# Edits to a nanobody against a Colletotrichum DRBM domain-containing protein

Target, a DRBM domain-containing protein from Colletotrichum (possibly one domain of it): MSASSYNSQAGTWQERLKDACREANIHPPVFQIVSDRRGGRTAWSSRVTVHGRTLSARFWYDGKNINNAKEDAAEMALNYLTGSNPSWSGSYKST

Starting binder, a 122-residue nanobody: QVQLQESGGGLVQAGGSLRLSCAKSGRFSFKLVIGWFRQAPGKEREFVAAIEWDSGSTNYADSVKGRFTILRDKGMNTAYLQMNSLEPEDTAVYYCAAGIFLDSDQSDYSFWGQGTQVTVSS

Predicted starting complex, target first:
């Protein structure tokens, strides 16, 4: 019996990307955590590599929100690979 | 999962034409590219042509430019390879493949048909 219905229906971007990769018969996504120090603060982001292509999260996060960085990267990868957002609309490296 | 079935191969004289079909079925969540590859006896499989399903953008190997045309018919769920001005060097097993990137690298294609033989006699 499931402990919580909201957990059983959670469609995280990471899980959706992993499932789409399995359906497409390609290796699971590989995440890389990156950091940047600005003004004495450390900000965190993520990249994800899918089938030889690397997609970056849009935003930088504080250290307690690194999973949100991975969710951001997974969302960008899924949108790129499904054609929903086939190109970056903003500067992903400026932040 | 995507499934691919080629048809239309056969024997044709040099200078002739042949049209291959690649029927697709099944699910594909990502953007779709259909490619054609060929393998002659004793040679490595080589890229021929590819088409991005939604946009219709294409990519051709230099050896077939001007002679071969890749097409798709979304309503029929079928891609085609129209081969004109065939030469004996075009003799090969032709494979239909599916992937997510419009490129010539066969490692970027995850689904493959069984192949159809094309033989061009002199």
């Amino acid at each position: 019996m499931s402990a919580s219905s909201y957990n059983s229906q959670a469609g995280t971007w990471q899980e959706r990307l992993k499932d789409a990769c399995r359906e497409a018969n390609i290796h699971p996504p590989v995440f890389q955590i990156v950091s940047d120090r600005r003004g004495g603060r450390t900000a965190w982001s993520s990249r994800v590599t899918v089938h030889g292509r690397t997609l970056s999260a849009r935003f930088w996060y504080d250290g307690k929100n690194i999973n949100n960085a991975k969710e951001d990267a997974a969302e960008m990868a899924l949108n790129y690979l499904t054609g929903s957002n086939p190109s970056w609309s903003g500067s992903y490296k400026s932040t | 999962q995507v499934q691919l079935q080629e048809s239309g191969g056969g024997l044709v004289q040099a200078g002739g034409s042949l049209r291959l079909s690649c029927a697709k079925s099944g699910r594909f969540s990502f953007k779709l590219v259909i490619g054609w590859f060929r393998q002659a006896p004793g040679k490595e499989r080589e890229f021929v042509a590819a088409i991005e399903w939604d946009s219709g953008s294409t990519n051709y190997a230099d050896s077939v430019k001007g002679r071969f045309t890749i097409l798709r018919d979304k309503g029929m769920n079928t891609a085609y390879l129209q081969m004109n001005s065939l030469e004996p060097e075009d003799t090969a097993v032709y494979y239909c493949a599916a992937g997510i990137f419009l490129d010539s690298d066969q490692s970027d294609y995850s689904f493959w048909g069984q192949g159809t033989q094309v033989t061009v006699s002199s």

The site spans two helical stretches of the target, one carrying Ala20, Cys21, Glu23 and Ala24, the other Leu78, Tyr80, Leu81 and Thr82. Beside them lie the target's loop residues Asn25, Ile26 and His51 and its strand residue Arg53. The starting binder meets the helices with CDR1, while CDR3 reaches from target Ala24 and Asn25 across to His51 and Arg53.

Every structure and binding outcome here comes from a computed model of the interface, not a measurement. Nanobody numbering is sequential. Each trial edits the reference, meaning the best binder so far.

## Trial 1: Ser110Thr

The Ser110Thr variant is predicted to bind more strongly than the starting design. In CDR3, Ser110 hydrogen-bonds to the backbone of target Ala24 and rests against Asn25. Threonine keeps both contacts, reaches target Ile26 and adds a backbone hydrogen bond to Asn25. Binder Ser107 also gains a backbone bond to target His51. The extra methyl group plausibly improves the fit, and the edit enters the reference.

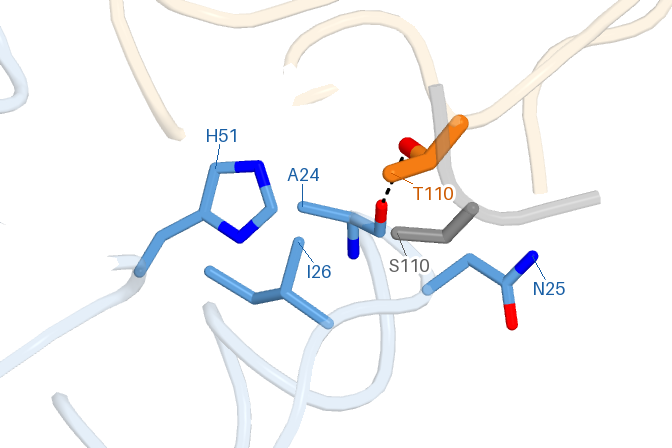
Ser110Thr, with the old side chain in gray, the new one in orange and target Ala24, Asn25, Ile26 and His51 in blue. Each close-up shows one of several predicted models, with close polar atoms joined by dashes; the description keeps to bonds found in a majority of the models.

## Trial 2: Lys31Arg

For predicted binding, Lys31Arg is detrimental. This CDR1 position keeps its backbone-to-backbone hydrogen bond with target Leu81, but arginine gives up lysine's packing against Thr82 and Gly83. Binder Arg27 loses its salt bridge to target Glu23, and binder Phe30 trades target Leu17 and Cys21 for Glu23. Although charge is conserved, the swap appears to disturb its neighbors.

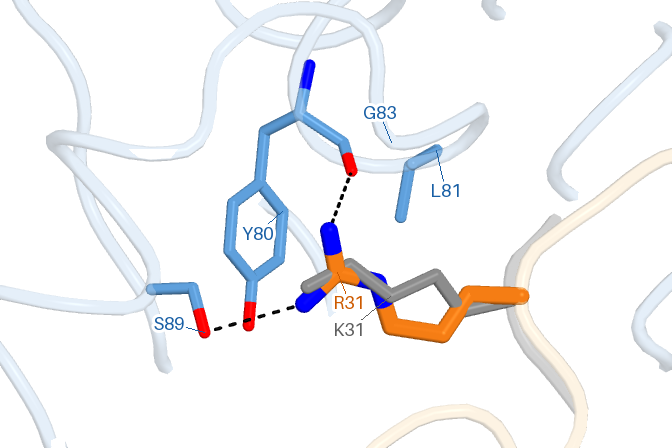
Lys31Arg near target Tyr80, Leu81, Gly83 and Ser89, with the old binder laid onto the new pose.

## Trial 3: Phe28Met + Phe30Met + Thr110Ser

Relative to the reference, Phe28Met + Phe30Met + Thr110Ser seems to leave modelled complex formation about the same. Binder Met28 retains the contact with target Ala24. Binder Met30 keeps target Ala20, Cys21 and Leu81 and adds Ile26, but loses Leu17, Ala24 and Leu78. Restoring serine at binder position 110 removes its packing against target Ile26. Gains and losses may cancel, and none of the edits is kept.

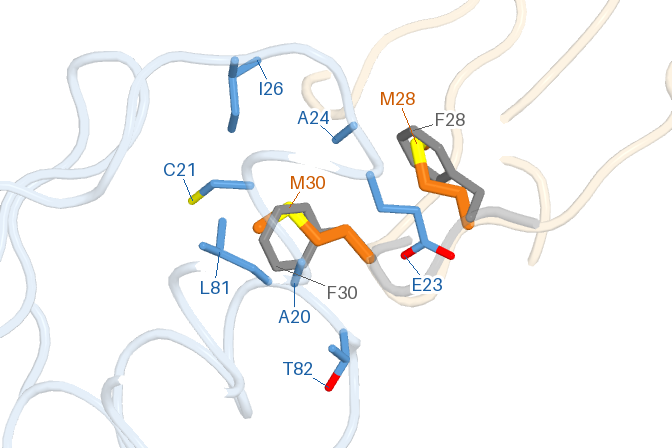
Phe30Met and Phe28Met with target Ala20, Cys21, Glu23, Ala24, Ile26, Leu81 and Thr82.

## Trial 4: Lys31Arg + Asp103Val + Phe111Leu

Given Lys31Arg + Asp103Val + Phe111Leu, predicted binding stays about level. Binder Arg31 adds a hydrogen bond to the backbone of target Tyr80. In CDR3, Val103 cannot form aspartate's salt bridge with target Arg53, while binder Leu111 covers target Ala24 and Asn25 as phenylalanine does. The individual effects cannot be separated, and the reference stands.

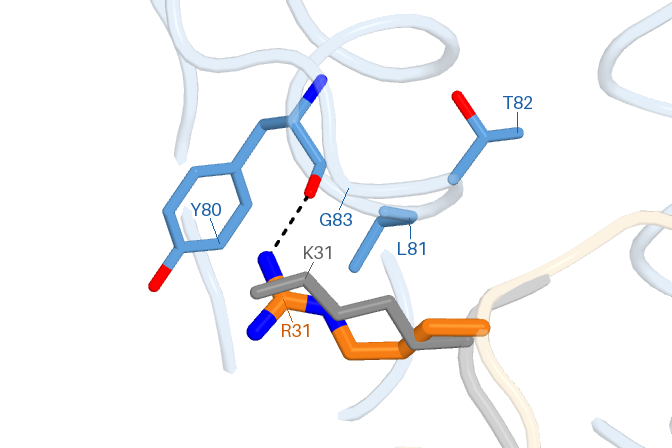
Lys31Arg beside target Tyr80, Leu81, Thr82 and Gly83.

## Trial 5: Lys31Tyr

As a variant of the reference, Lys31Tyr is predicted to be a far weaker binder. Lysine lies along target Leu81, Thr82 and Gly83, where a helix ends. The variant cannot be placed reliably, so its contacts are unknown. A rigid ring may not fit where a slender, flexible side chain does.

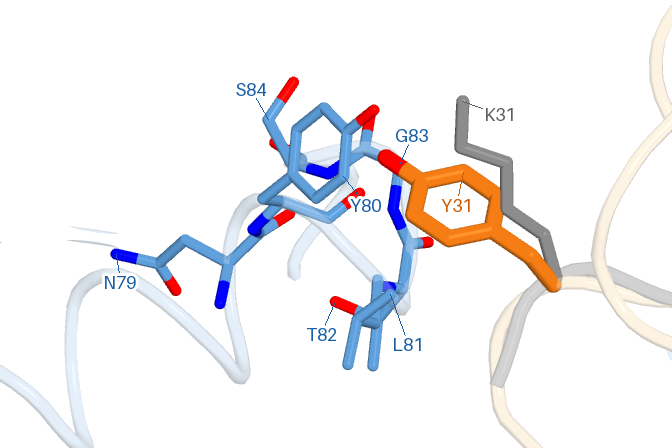
Lys31Tyr laid onto the earlier design's pose, with target Asn79 through Ser84.

## Trial 6: Arg27Ser

The computed affinity of the Arg27Ser variant comes out behind the reference. In CDR1, Arg27 lies against target Glu23 and forms a salt bridge with it. Short, neutral serine only grazes that residue. Losing the charge pair is the likely cost, despite a new backbone hydrogen bond from binder Phe28 to the same glutamate.

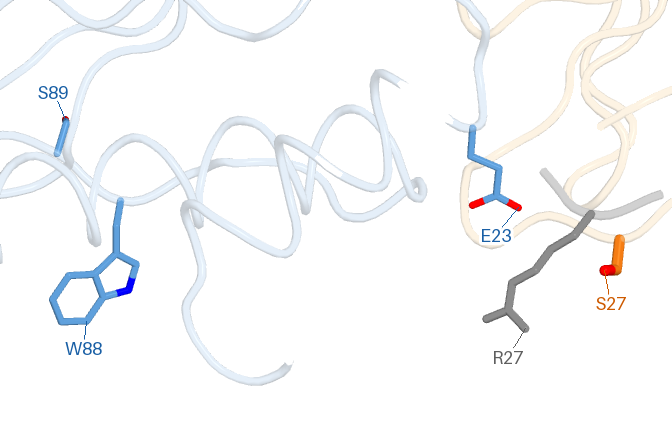
Arg27Ser with target Glu23, Trp88 and Ser89.

## Trial 7: Ile100Val

The Ile100Val variant is a weaker predicted binder than the reference. In CDR3, Ile100 only brushes target Ile26, His51 and Leu81, and valine actually settles against Leu81, so local contacts do not explain the result. The cost may lie in CDR1, where Arg27, Phe28 and Phe30 lose, respectively, the salt bridge to target Glu23 and the packing against Ala24 and Leu17.

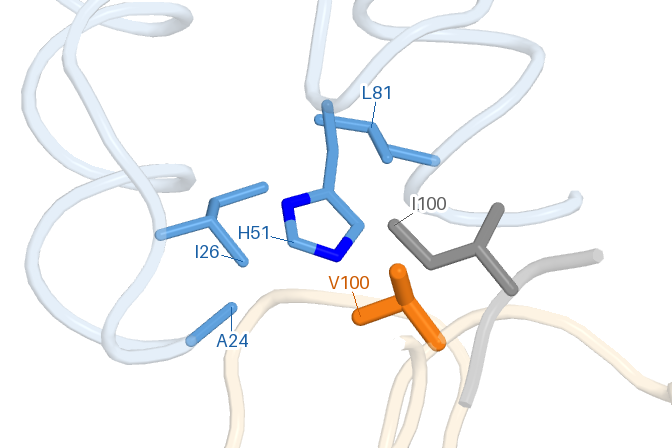
Ile100Val among target Ala24, Ile26, His51 and Leu81.

## Trial 8: Ser29Gln + Asp108Thr + Thr110Ser

For modelled binding, Ser29Gln + Asp108Thr + Thr110Ser is severely detrimental. In the reference, binder Ser29 hydrogen-bonds to target Glu23 through both backbone and side chain, while binder Asp108 has only marginal contact with target His51 and Arg53. The variant yields no trustworthy pose. It undoes the gain of trial 1, but the large loss cannot be assigned to one edit.

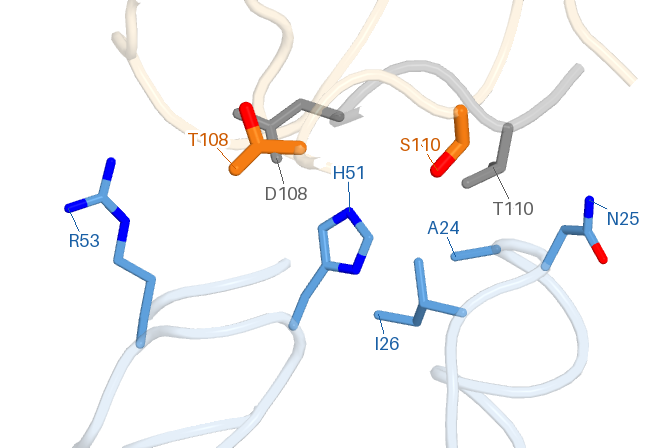
Thr110Ser and Asp108Thr with target Ala24, Asn25, Ile26, His51 and Arg53.

## Trial 9: Phe111Glu

Relative to the reference, Phe111Glu is predicted to disfavor complex formation. The CDR3 ring covers target Ala24 and Asn25, which glutamate hardly reaches. Neighboring binder Thr110 also loses its packing and backbone bond with target Asn25. A carboxylate is probably a poor replacement for nonpolar surface that supports this end of the loop.

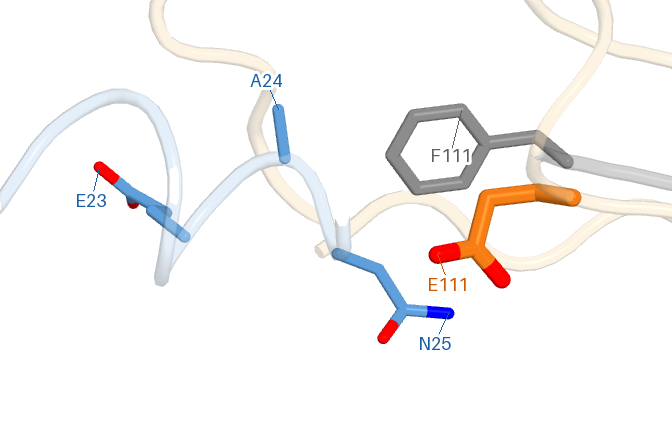
Phe111Glu beside target Glu23, Ala24 and Asn25.

## Trial 10: Phe30Tyr + Lys31Phe + Asp108His

Given Phe30Tyr + Lys31Phe + Asp108His, predicted binding drops sharply, and the model finds no dependable placement. Binder Phe30 occupies a nonpolar patch formed by target Leu17, Ala20, Cys21, Ala24, Leu78 and Leu81, where a hydroxyl could be costly to bury. The ring at binder position 31 echoes trial 5. Either could contribute, as could the histidine in CDR3.

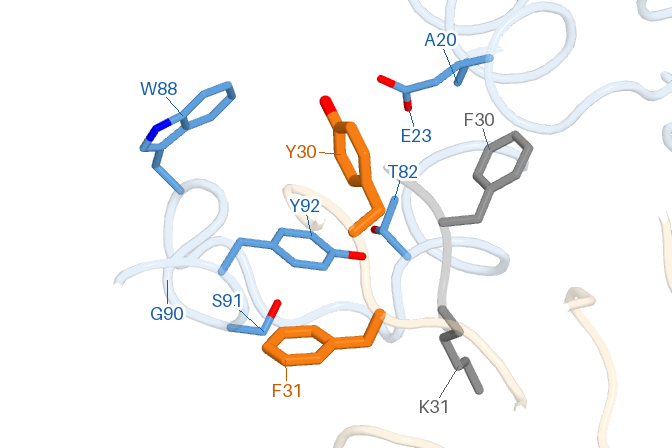
Phe30Tyr and Lys31Phe laid onto the earlier design's pose, with target residues including Ala20, Glu23, Thr82 and Trp88.

## Trial 11: Thr110Tyr

As a variant of the reference, Thr110Tyr is expected to bind far more weakly. Threonine sits close against target Ala24, Asn25 and Ile26, with its hydroxyl bonded to the Ala24 backbone. No reliable complex emerges with tyrosine, which is probably too large and holds its hydroxyl too far out to make that bond.

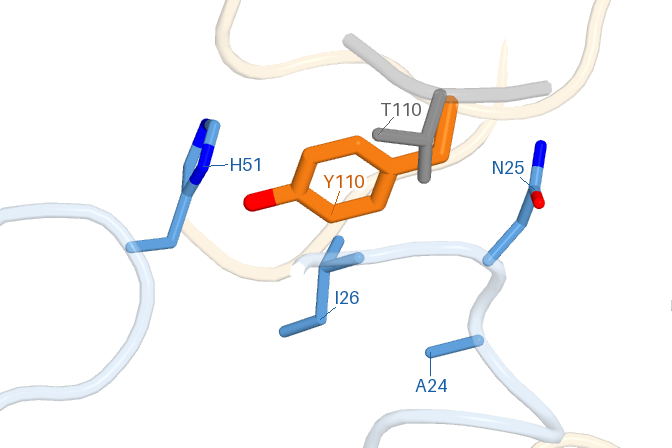
Thr110Tyr with target Ala24, Asn25, Ile26 and His51.

## Trial 12: Phe30Leu

The predicted affinity of the Phe30Leu variant comes out ahead of the reference. Leucine keeps only target Ala20 and Ala24 from phenylalanine's broad patch, and binder Arg27 loses its salt bridge. However, binder Phe28, Ile100 and Phe101 gain packing against target Glu23, Ala24 and Tyr80, respectively. A smaller hydrophobic residue may let the surrounding loops seat better. Leu30 joins Thr110 in the reference.

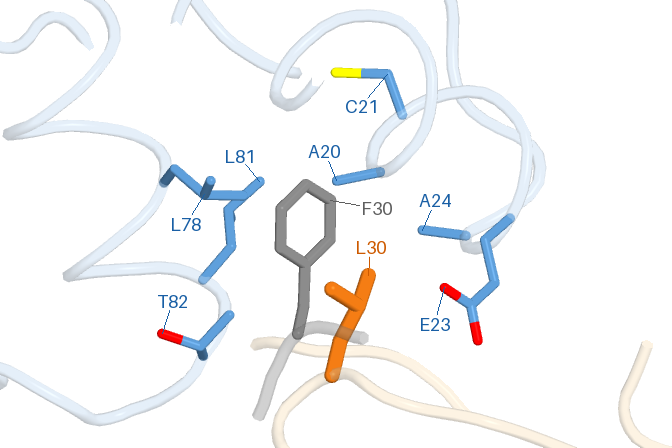
Phe30Leu with target Ala20, Cys21, Glu23, Ala24, Leu78, Leu81 and Thr82.

## Trial 13: Phe28Ala

The Phe28Ala variant is modelled as a weaker binder than the reference. Phenylalanine lies over target Glu23 and Ala24, whereas alanine makes no lasting contact. Binder Ser29 also loses its backbone bond to target Glu23, and binder Leu30 and Ile100 lose touch with target Ala24. This position seems to need enough bulk to reach the helix.

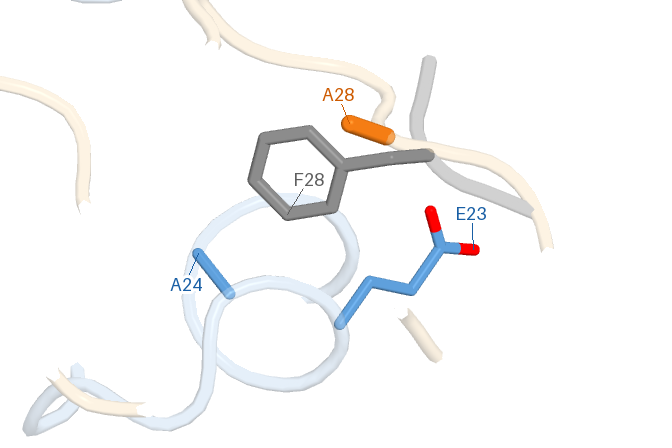
Phe28Ala beside target Glu23 and Ala24.

## Trial 14: Phe28Met + Ser29Val + Lys31Arg

For predicted binding, Phe28Met + Ser29Val + Lys31Arg is beneficial. Binder Met28 preserves the packing against target Glu23 and Ala24. Binder Val29 loses serine's side-chain hydrogen bond to target Glu23 but keeps the backbone one. Binder Arg31 retains the backbone pairing with target Leu81, adds hydrogen bonds to the backbones of Tyr80 and Gly83, and leans against Trp88.

Arginine suits the exposed carbonyls at a helix end, yet alone it is unfavorable in trial 2. The gain may therefore depend on its new neighbors, including binder Leu30, or come from the other edits. All three enter the reference.

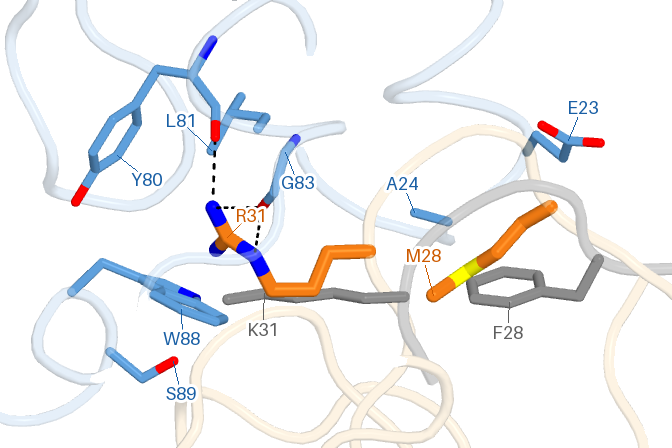
Lys31Arg and Phe28Met with target Glu23, Ala24, Tyr80, Leu81, Gly83, Trp88 and Ser89.

## Trial 15: Ser107Leu

Relative to the reference, Ser107Leu seems to disfavor the modelled complex. In CDR3, Ser107 makes a backbone hydrogen bond to target His51. Leucine instead meets target Trp88, and the pose shifts. Binder Asp108 gains a bond to target His51, but binder Phe101 comes away from target His51, Arg53 and Leu81. That lost packing probably outweighs the new contacts.

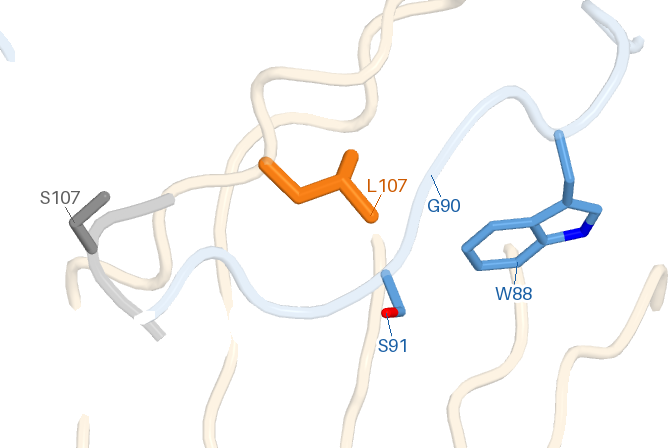
Ser107Leu near target Trp88, Gly90 and Ser91, with the old binder laid onto the new pose.

## Trial 16: Leu30Asn

Given Leu30Asn, computed binding drops steeply. Leucine now sits against target Ala20 and Leu81, and the asparagine variant cannot be positioned with confidence. Because the two side chains are similar in size, the likely problem is a polar amide in a nonpolar patch.

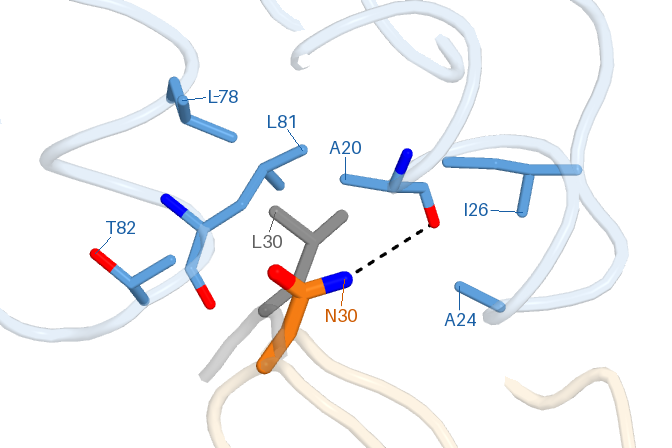
Leu30Asn with target Ala20, Ala24, Ile26, Leu78, Leu81 and Thr82.

## Trial 17: Arg27Ser

As a variant of the current reference, Arg27Ser is predicted to be about equally effective. Arginine and serine both merely skim target Glu23. Unlike in trial 6, there is no salt bridge to lose, which plausibly explains the different outcome. The reference keeps Arg27.

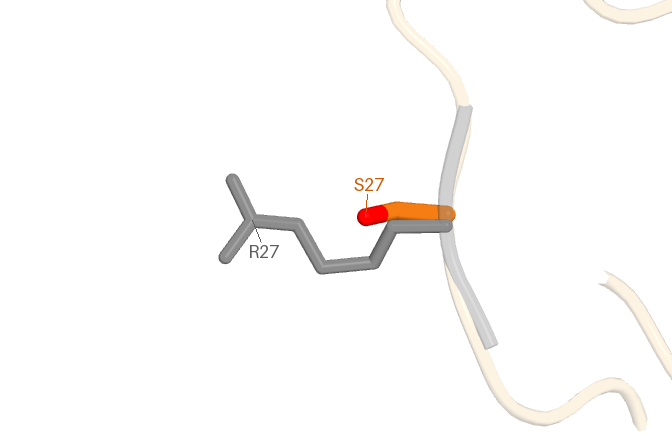
Arg27Ser, with no target residue close enough to be drawn.

## Trial 18: Asp103Ser

The predicted affinity of the Asp103Ser variant comes out roughly even with the reference. Serine gives up the salt bridge to target Arg53, binder Asp105 loses its own to target Lys93, and binder Arg31 loses its bond to target Gly83. The contacts do not explain this tolerance, though salt bridges exposed to water often contribute little. The reference keeps Asp103.

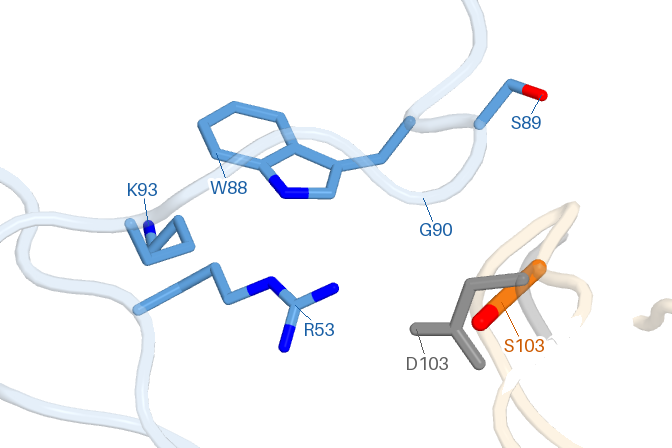
Asp103Ser with target Arg53, Trp88, Ser89, Gly90 and Lys93.

## Trial 19: Phe111Tyr

The Phe111Tyr variant is predicted to bind more weakly than the reference. Tyrosine keeps the packing against target Ala24 and Asn25 and adds a hydrogen bond to the Glu23 backbone, so the contacts do not account for the loss. Stripping water from the hydroxyl may cost more than the bond returns.

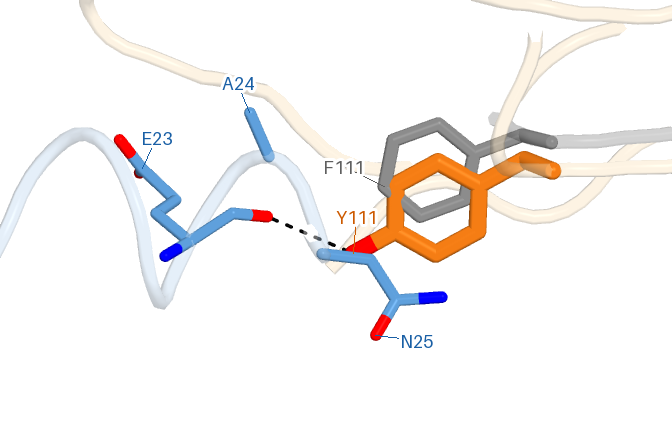
Phe111Tyr beside target Glu23, Ala24 and Asn25.

## Final design: Phe28Met + Ser29Val + Phe30Leu + Lys31Arg + Ser110Thr

The best design is the reference from trial 14: QVQLQESGGGLVQAGGSLRLSCAKSGRMVLRLVIGWFRQAPGKEREFVAAIEWDSGSTNYADSVKGRFTILRDKGMNTAYLQMNSLEPEDTAVYYCAAGIFLDSDQSDYTFWGQGTQVTVSS

It is predicted to bind far better than the start, and its interface is modelled with confidence. Beyond the edited positions, binder Glu52 in CDR2 hydrogen-bonds to target Ser84, the backbone of binder Leu102 bonds to target Ser89, and binder Asp105 and Asp108 form salt bridges with target Lys93.

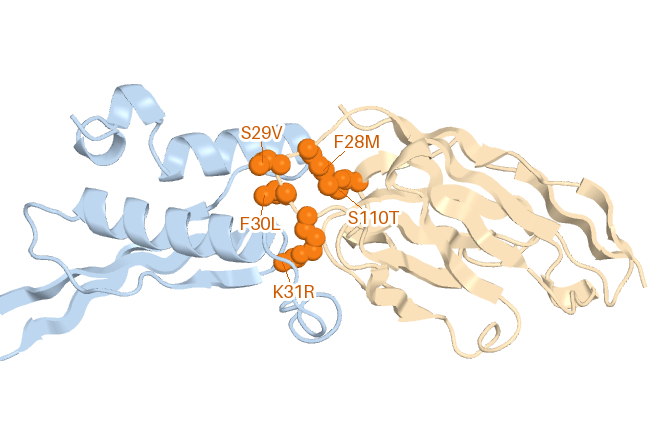
The final complex, with the target pale blue, the binder pale orange and side chains that differ from the start as orange spheres.

## What this target wants from a binder

The predictions favor a largely nonpolar CDR1 against the target's helices. Binder position 30 does best with leucine facing target Ala20 and Leu81, and position 28 needs the reach of methionine or phenylalanine. Position 31 pairs its backbone with target Leu81 and suits a long, flexible, basic side chain, with arginine coming out ahead only alongside binder Met28, Val29 and Leu30.

In CDR3, the predictions favor a small, hydrogen-bonding threonine at 110 and a nonpolar phenylalanine at 111, both beside target Ala24 and Asn25. They also favor keeping binder Ile100 and Ser107, with Phe101 seated against target His51, Arg53 and Leu81. The charges of binder Arg27 and Asp103 each appear dispensable in the final design.

On the binder, the predictions argue against a polar amide at 30, aromatic rings at 31 or 110, shortening 28 to alanine or 100 to valine, leucine at 107, and a carboxylate or added hydroxyl at 111.